Nanobody substitutions at the surface of putative VP5

A helical methionine stands at the center of this site on the target, putative VP5, and all three binding loops (CDRs) of the starting nanobody reach it. All structures and binding effects described here are computed, and none has been measured.

Target sequence: MKYGIYAIFDAVSGVFTAPTIDLADSAAARNFRKMCADAGSMVNFAPADFAIYRIGDFDVETGAITPLSPVMCVLRGSDVKGDENV

Starting nanobody sequence: EVQLVESGGGLVQPGGSLRLSCAASGRTPVFYAMAWYRQAPGKGRELVAGILLSGSTKYADSVKGRFTISRDNAKNTLYLQMNSLRPEDTAVYYCAAAKLLRYGYNVDDPDSFDYWGQGTLVTVSS

Predicted complex (target, then binder):
Amino acid sequence: MKYGIYAIFDAVSGVFTAPTIDLADSAAARNFRKMCADAGSMVNFAPADFAIYRIGDFDVETGAITPLSPVMCVLRGSDVKGDENV
Amino acid sequence: EVQLVESGGGLVQPGGSLRLSCAASGRTPVFYAMAWYRQAPGKGRELVAGILLSGSTKYADSVKGRFTISRDNAKNTLYLQMNSLRPEDTAVYYCAAAKLLRYGYNVDDPDSFDYWGQGTLVTVSS
């Protein structure tokens, strides 16, 4: 059984977060959308600067880590819709 | 071991200005995030301003337009220019730093920061 390994990339400073695991890309994307909207999150400082990437896979049965090459963009902060149509 | 050292606090009249500084000592990585917090007598510690490695900033509503946070990434030094000071700005001001951006990290949660300074007292009084 494989989980995704995800990290958020700050494109302005050129660094990734410490990585975390999640069950699926859709779950990681949902959490990233929440961070983009959360006034307390560091992503909320400038959401368009950030994107969440899948950087590898983690096998929970063997402990194996398989890096993705290239890393896969799951969701860009610039594509996260705010309520701009109100 | 990393130590943060604040300076620049003091007594100032309402409408005055102060500039706070915070320097990291010891062997330090470049911090991803730095912030100023303050604690007034009888109150909890609150975020004043934060700044990311990118230069992006965020301010508490109560200080917006009056305070300016800045950092020197090469020196791991944090600054707070405080203008148009009011008596309600009286507090101990703390420097805080986080080594990395962490998944789910919250800048207004003090537990998100790895290092804290000792604090410097700012008193705004006639």
């Amino acid at each position: 059984m494989k989980y995704g390994i995800y990290a958020i990339f700050d494109a302005v400073s050129g660094v990734f977060t410490a990585p975390t695991i999640d069950l699926a890309d859709s779950a990681a994307a949902r959490n990233f959308r929440k961070m983009c909207a959360d006034a307390g999150s560091m992503v909320n400082f400038a959401p368009a600067d950030f994107a969440i990437y899948r950087i590898g896979d983690f096998d929970v049965e063997t402990g194996a880590i398989t890096p993705l090459s290239p890393v896969m963009c799951v969701l860009r902060g610039s594509d996260v819709k705010g309520d701009e149509n109100v | 071991e990393v130590q943060l050292v604040e300076s620049g606090g003091g007594l100032v009249q309402p409408g005055g200005s102060l500039r706070l500084s915070c320097a990291a000592s010891g062997r330090t990585p470049v911090f991803y995030a730095m912030a100023w917090y303050r604690q007034a007598p009888g109150k909890g510690r609150e975020l004043v301003a934060g700044i990311l490695l990118s230069g992006s900033t965020k301010y508490a509503d109560s200080v917006k337009g009056r305070f300016t946070i800045s950092r020197d990434n090469a020196k791991n030094t944090l600054y707070l220019q405080m203008n148009s000071l009011r008596p309600e700005d009286t507090a101990v001001y703390y420097c805080a730093a986080a080594k990395l951006l962490r998944y789910g990290y919250n800048v207004d949660d003090p537990d998100s920061f790895d290092y804290w300074g000792q604090g410097t007292l700012v008193t705004v009084s006639s």

Residues are numbered sequentially along each chain, without an antibody numbering scheme, which makes that methionine the target's M42. Each design makes one substitution in the template, meaning the best nanobody so far, and is compared with it. The starting sequence is the first template.

What does L52F do in CDR2? It brings a large predicted loss, and the template stays as it is. The leucine lies against the target's M42 and F45, whereas the phenylalanine design cannot be placed reliably on the target. A rigid ring may be too bulky here, although there are no dependable new contacts to confirm this.

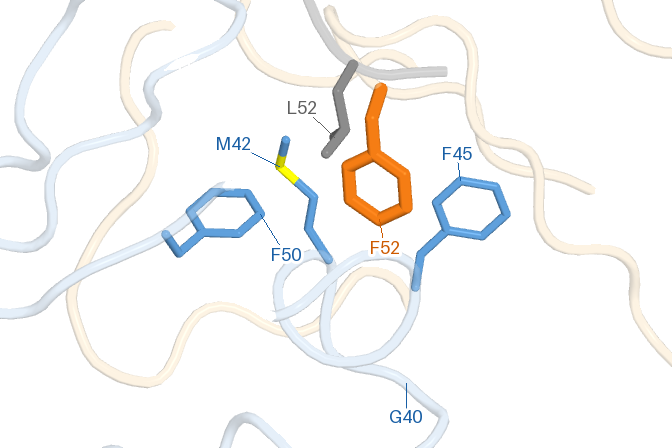
L52F is shown with the old side chain in gray, the new one in orange, and target residues G40, M42, F45 and F50 in blue. These views use one predicted model apiece and draw its polar contacts as dashes; the text counts only contacts that most of the models share.

How does L101S in CDR3 fare? This design is predicted to bind far more weakly and is set aside. The leucine touches the target's T17, M42 and F50, while its backbone forms a hydrogen bond with that of A18. With serine, no trustworthy arrangement of the complex emerges. A small polar side chain probably leaves this largely nonpolar patch uncovered.

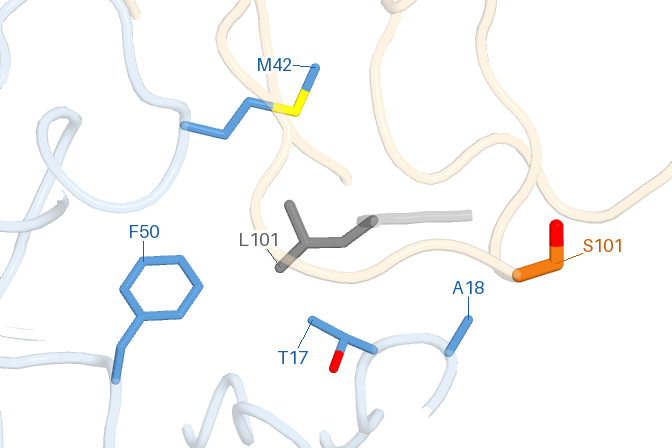
The L101S design is laid onto the template's pose, beside target residues T17, A18, M42 and F50.

What follows from Y32R in CDR1? The substitution is predicted to be strongly deleterious, so tyrosine stays. Tyrosine forms a hydrogen bond with the target's D10 and rests against D10, V15 and M42. Arginine could in principle pair with the aspartate, but its design has no reliable binding geometry. The likely lesson is that charge cannot stand in for a ring that offers both a nonpolar face and a hydroxyl.

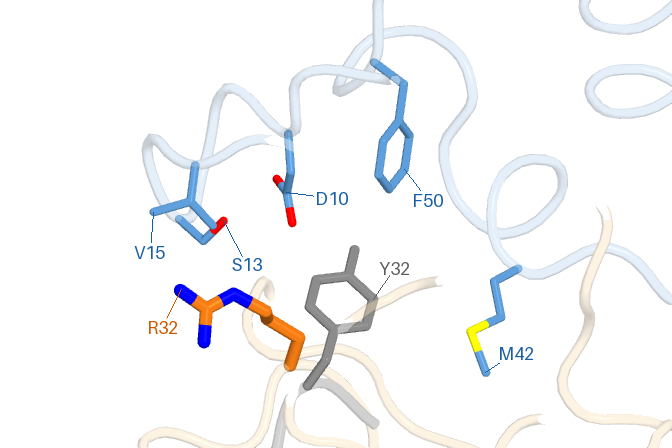
Y32R appears with target residues D10, S13, V15, M42 and F50.

What is the effect of Y105G in CDR3? It gives a predicted gain, and this design becomes the template. The tyrosine leans on the target's M42, whereas the glycine makes a backbone-to-backbone hydrogen bond with that residue. Having no side chain, glycine can adopt unusual backbone angles and approach a surface closely, which may be what lets this bond form.

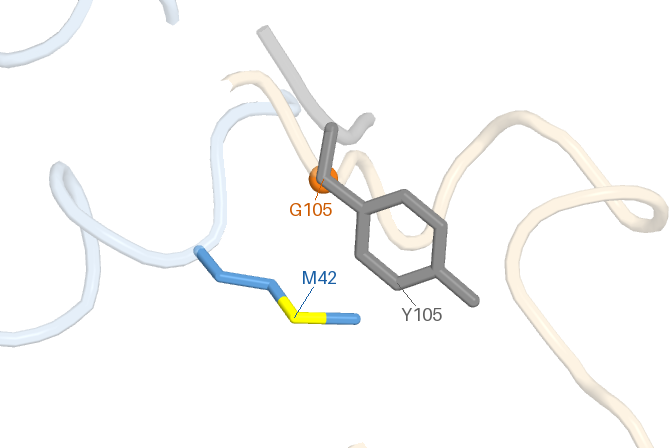
Y105G is drawn next to the target's M42.

How does the neighboring substitution N106R compare? The design is predicted to bind more tightly, so R106 joins G105 in the template. Asparagine touches only the target's G40. Arginine keeps that contact and adds a salt bridge to the target's D38, while the binder's D108 also settles against G40. A long, positively charged side chain seems well suited to reaching this acidic residue.

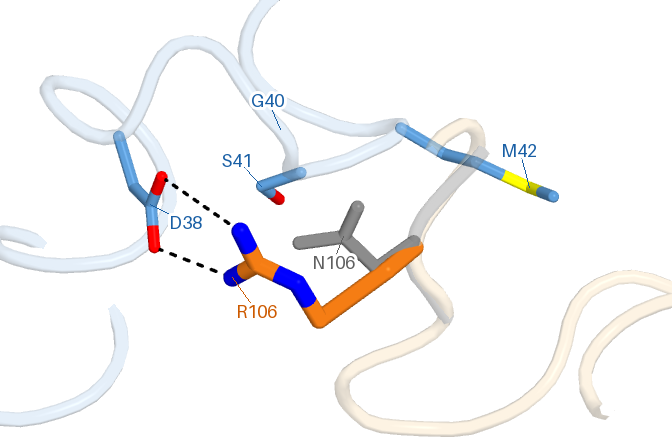
N106R is shown with target residues D38, G40, S41 and M42.

What happens with L52I in CDR2? It is predicted to be neutral, and the template keeps leucine. Both side chains meet the target's F45, but isoleucine trades the contact with M42 for one with the target's F50. Taken with L52F, this suggests that the position accepts different branching in an aliphatic side chain more readily than a larger aromatic ring.

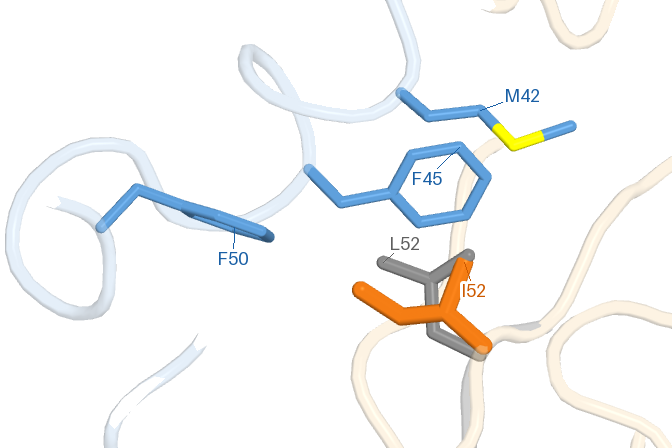
L52I sits beside target residues M42, F45 and F50.

What does F113A do near the end of CDR3? The result is a predicted loss, and phenylalanine is retained. Its ring touches the target's M42, whereas alanine makes no consistent contact with the target. The binder's Y32 picks up a contact with M42, evidently without making up the difference. The ring may help to enclose the methionine, support the loop, or both.

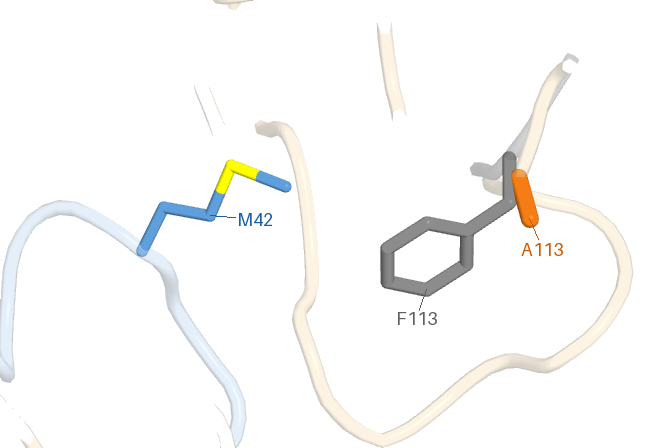
F113A is pictured with the target's M42.

And what of F113W at the same position? The design is about level with the template by the score and is not carried forward. Tryptophan lies against the target's M42 as phenylalanine does, and the binder's V107 gains a contact with the target's G40. Either aromatic ring appears to serve, with no evident reward for the extra size.

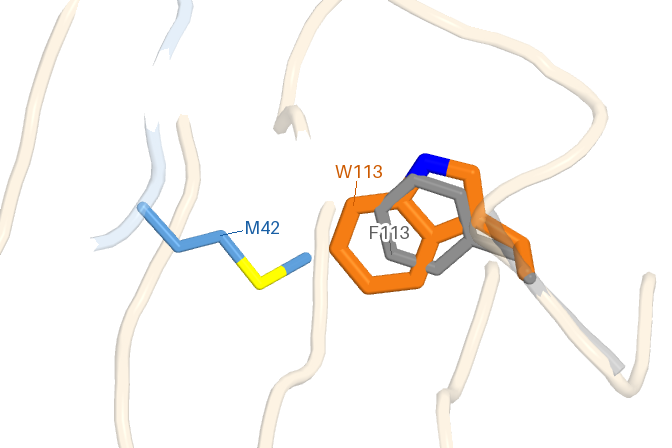
F113W is shown alongside the target's M42.

How does G50I in CDR2 turn out? It is predicted to be deleterious, so glycine remains. Glycine only grazes the target's F45, while isoleucine rests against it, and the binder's V107 gains a contact with the target's G40. However, the binder's L52, K58 and D108 lose their packing against the target's M42, N44 and G40, respectively. The added bulk seems to win a local contact by displacing other parts of the interface.

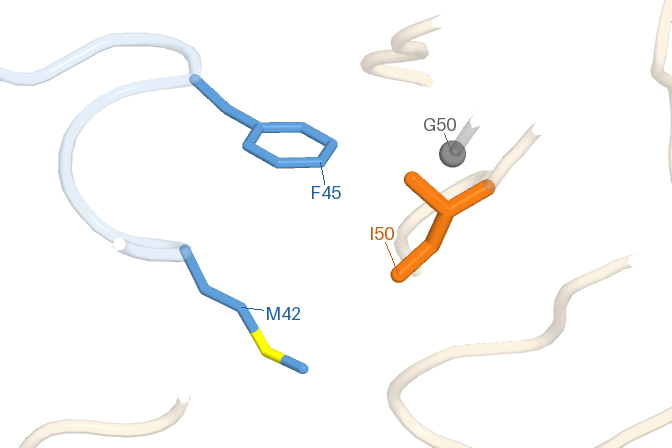
G50I appears with target residues M42 and F45.

What comes of Y103L in CDR3? This design is predicted to bind more weakly and is dropped. In the template, the tyrosine spans the target's I8, T20, M35 and I52. Leucine keeps the others but no longer reaches the target's I52, and the binder's D108 loses touch with the target's G40. Hydrophobic character alone appears insufficient here, perhaps because the patch calls for the length and flat face of the ring.

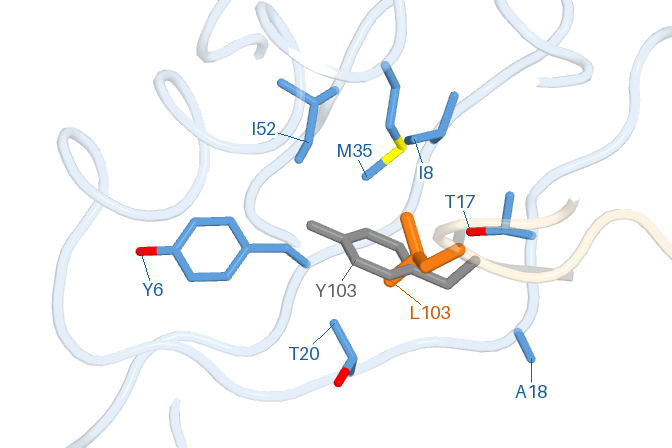
Y103L is drawn among target residues including I8, T20, M35 and I52.

What does G104A, one step along the loop, do? Predicted binding is essentially unchanged, and the template keeps glycine. Both residues merely brush the target's M35. There seems to be room for a methyl group, but little for it to engage.

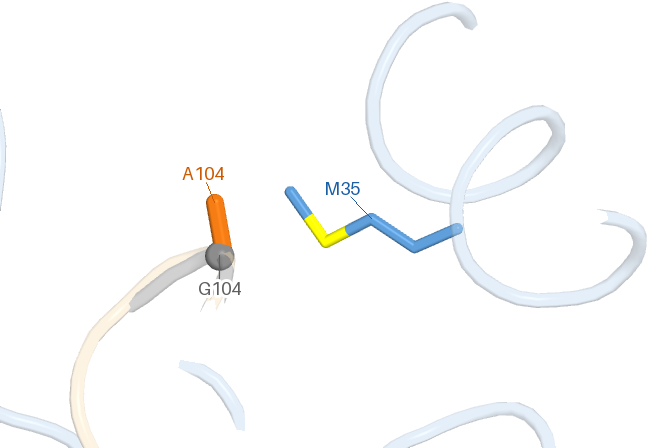
G104A is shown near the target's M35.

How does R102I in CDR3 compare with the template? It is neither superior nor inferior by the score, so arginine stays. Each side chain has only a glancing contact with the target's T17. That marginal role probably explains why exchanging a charged residue for a hydrophobic one matters so little.

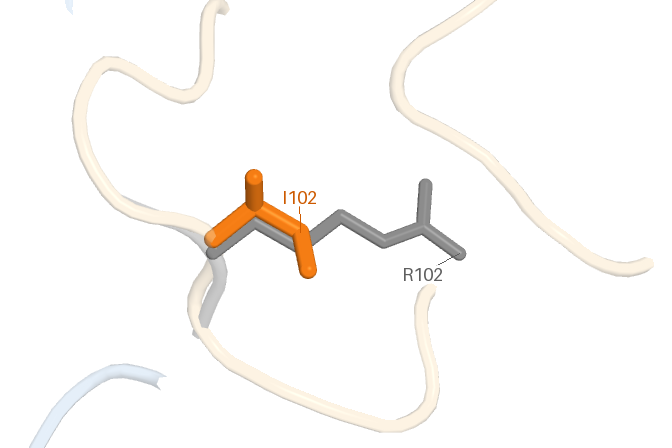
R102I is shown with no target residue close enough to be drawn.

What is the effect of R106L in CDR3? The design is inferior by the score, and R106 is kept. Leucine touches the target's G40 and S41 but cannot form the salt bridge with D38, and the contact between the binder's D108 and the target's G40 also disappears. Arginine thus outranks both a neutral polar residue and a hydrophobic one here, which points to charge pairing as its likely advantage.

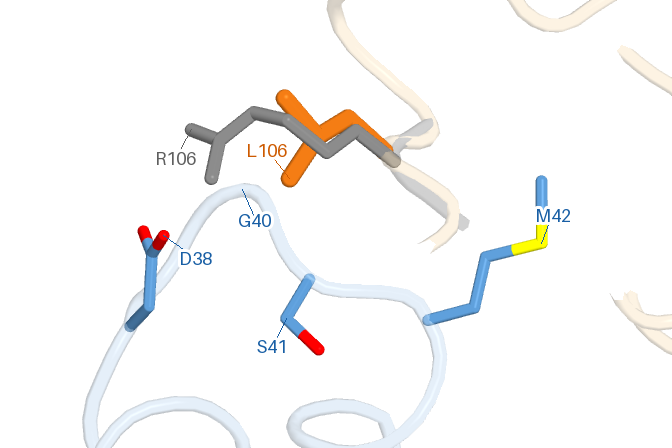
R106L appears beside target residues D38, G40, S41 and M42.

What follows from K58N in CDR2? The substitution is predicted to be neutral and is not adopted. Lysine forms hydrogen bonds with the target's N44 and the backbone of A39, and lies along N44 and F45. Asparagine retains only the F45 contact, so the contacts alone do not explain the even result. One possibility is that these hydrogen bonds are worth little more than the bonds to water they replace.

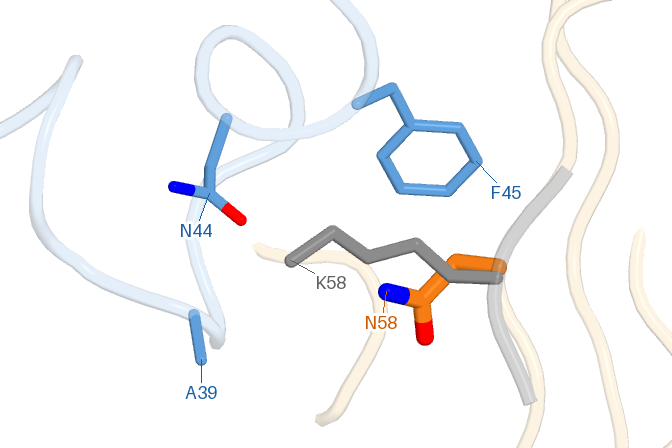
K58N is pictured with target residues A39, N44 and F45.

How does L53N, also in CDR2, fare? There is no appreciable predicted gain or loss, and leucine remains. Leucine rests on the target's S13, whereas asparagine forms a hydrogen bond with it. Elsewhere, the binder's V107 gains a contact with the target's G40, while the binder's Y32 and L52 lose theirs with V15 and M42, respectively. These changes may roughly cancel.

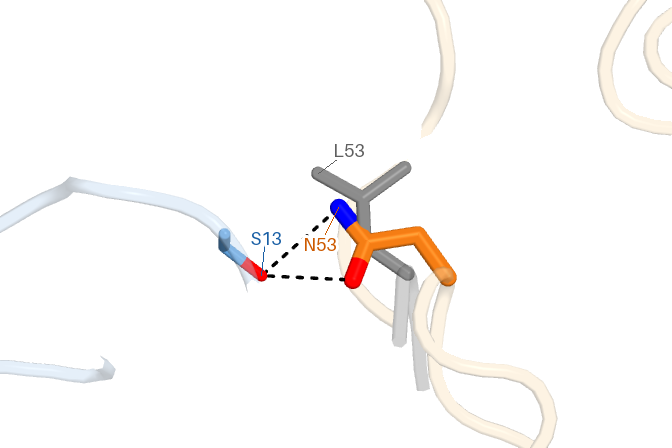
L53N is drawn next to the target's S13.

What happens with L101F in CDR3? It is predicted to be beneficial, and the design becomes the template. In the preceding template, leucine touches only the target's T17 and M42. Phenylalanine gives up M42 but spreads across the target's I8, D10, V15, T17 and F50, and makes the backbone hydrogen bond with A18 seen in the starting design. The binder's Y32 also gains a contact with the target's M42, as Y103 does with T17. Together with L101S, this suggests a patch that rewards broad nonpolar coverage.

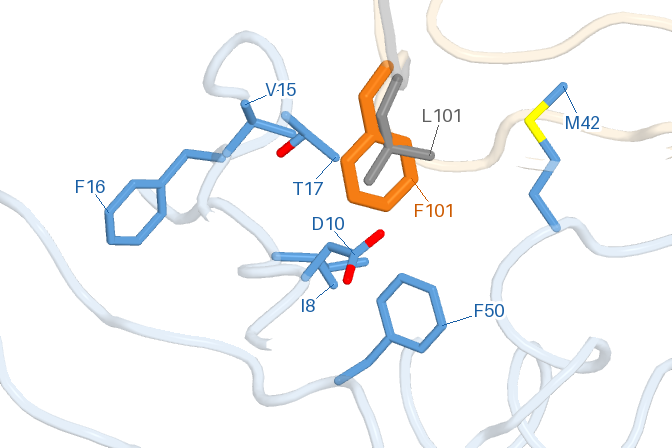
L101F is shown among target residues I8, D10, V15, F16, T17, M42 and F50.

The best design overall carries Y105G + N106R + L101F, all in CDR3. It is predicted to bind far more tightly than the starting nanobody, and its interface is modeled with confidence.

Final nanobody sequence: EVQLVESGGGLVQPGGSLRLSCAASGRTPVFYAMAWYRQAPGKGRELVAGILLSGSTKYADSVKGRFTISRDNAKNTLYLQMNSLRPEDTAVYYCAAAKLFRYGGRVDDPDSFDYWGQGTLVTVSS

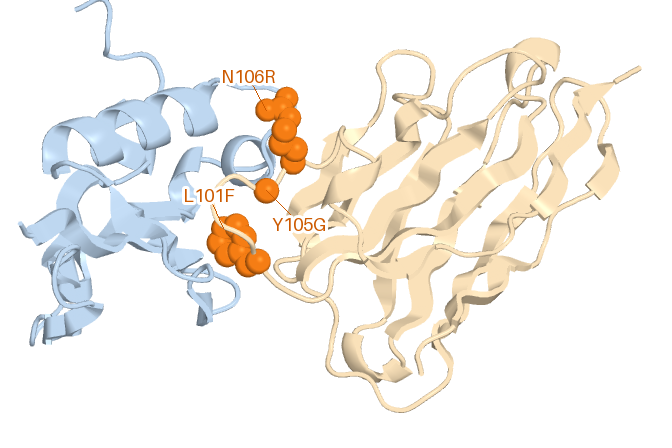
The whole final complex is shown with the target in pale blue, the binder in pale orange, and the side chains that differ from the start as orange spheres.

For this target, the predictions favor aromatic side chains over the strand residues. The binder's F101 and Y103 cover the surface around the target's I8 and T17, while Y32 combines a hydrogen bond to the target's D10 with packing on V15 and M42. Along the target's stretch from D38 to M42, they favor a close backbone approach and a complementary charge: the binder's G105 and V107 make backbone hydrogen bonds, and R106 pairs with D38. Around the target's M42 and F45, they favor leucine or isoleucine at binder position 52 and glycine at 50. An aromatic residue is also preferred at binder position 113, although F113 is not among the final design's steady contacts.

Binder positions 53, 58, 102 and 104 each tolerate the one alternative tried. The choices to avoid, according to the predictions, are above all phenylalanine at 52, a small polar residue at 101 and arginine at 32. They also argue against adding bulk at 50, removing the ring at 103 or 113, and giving up the positive charge at 106.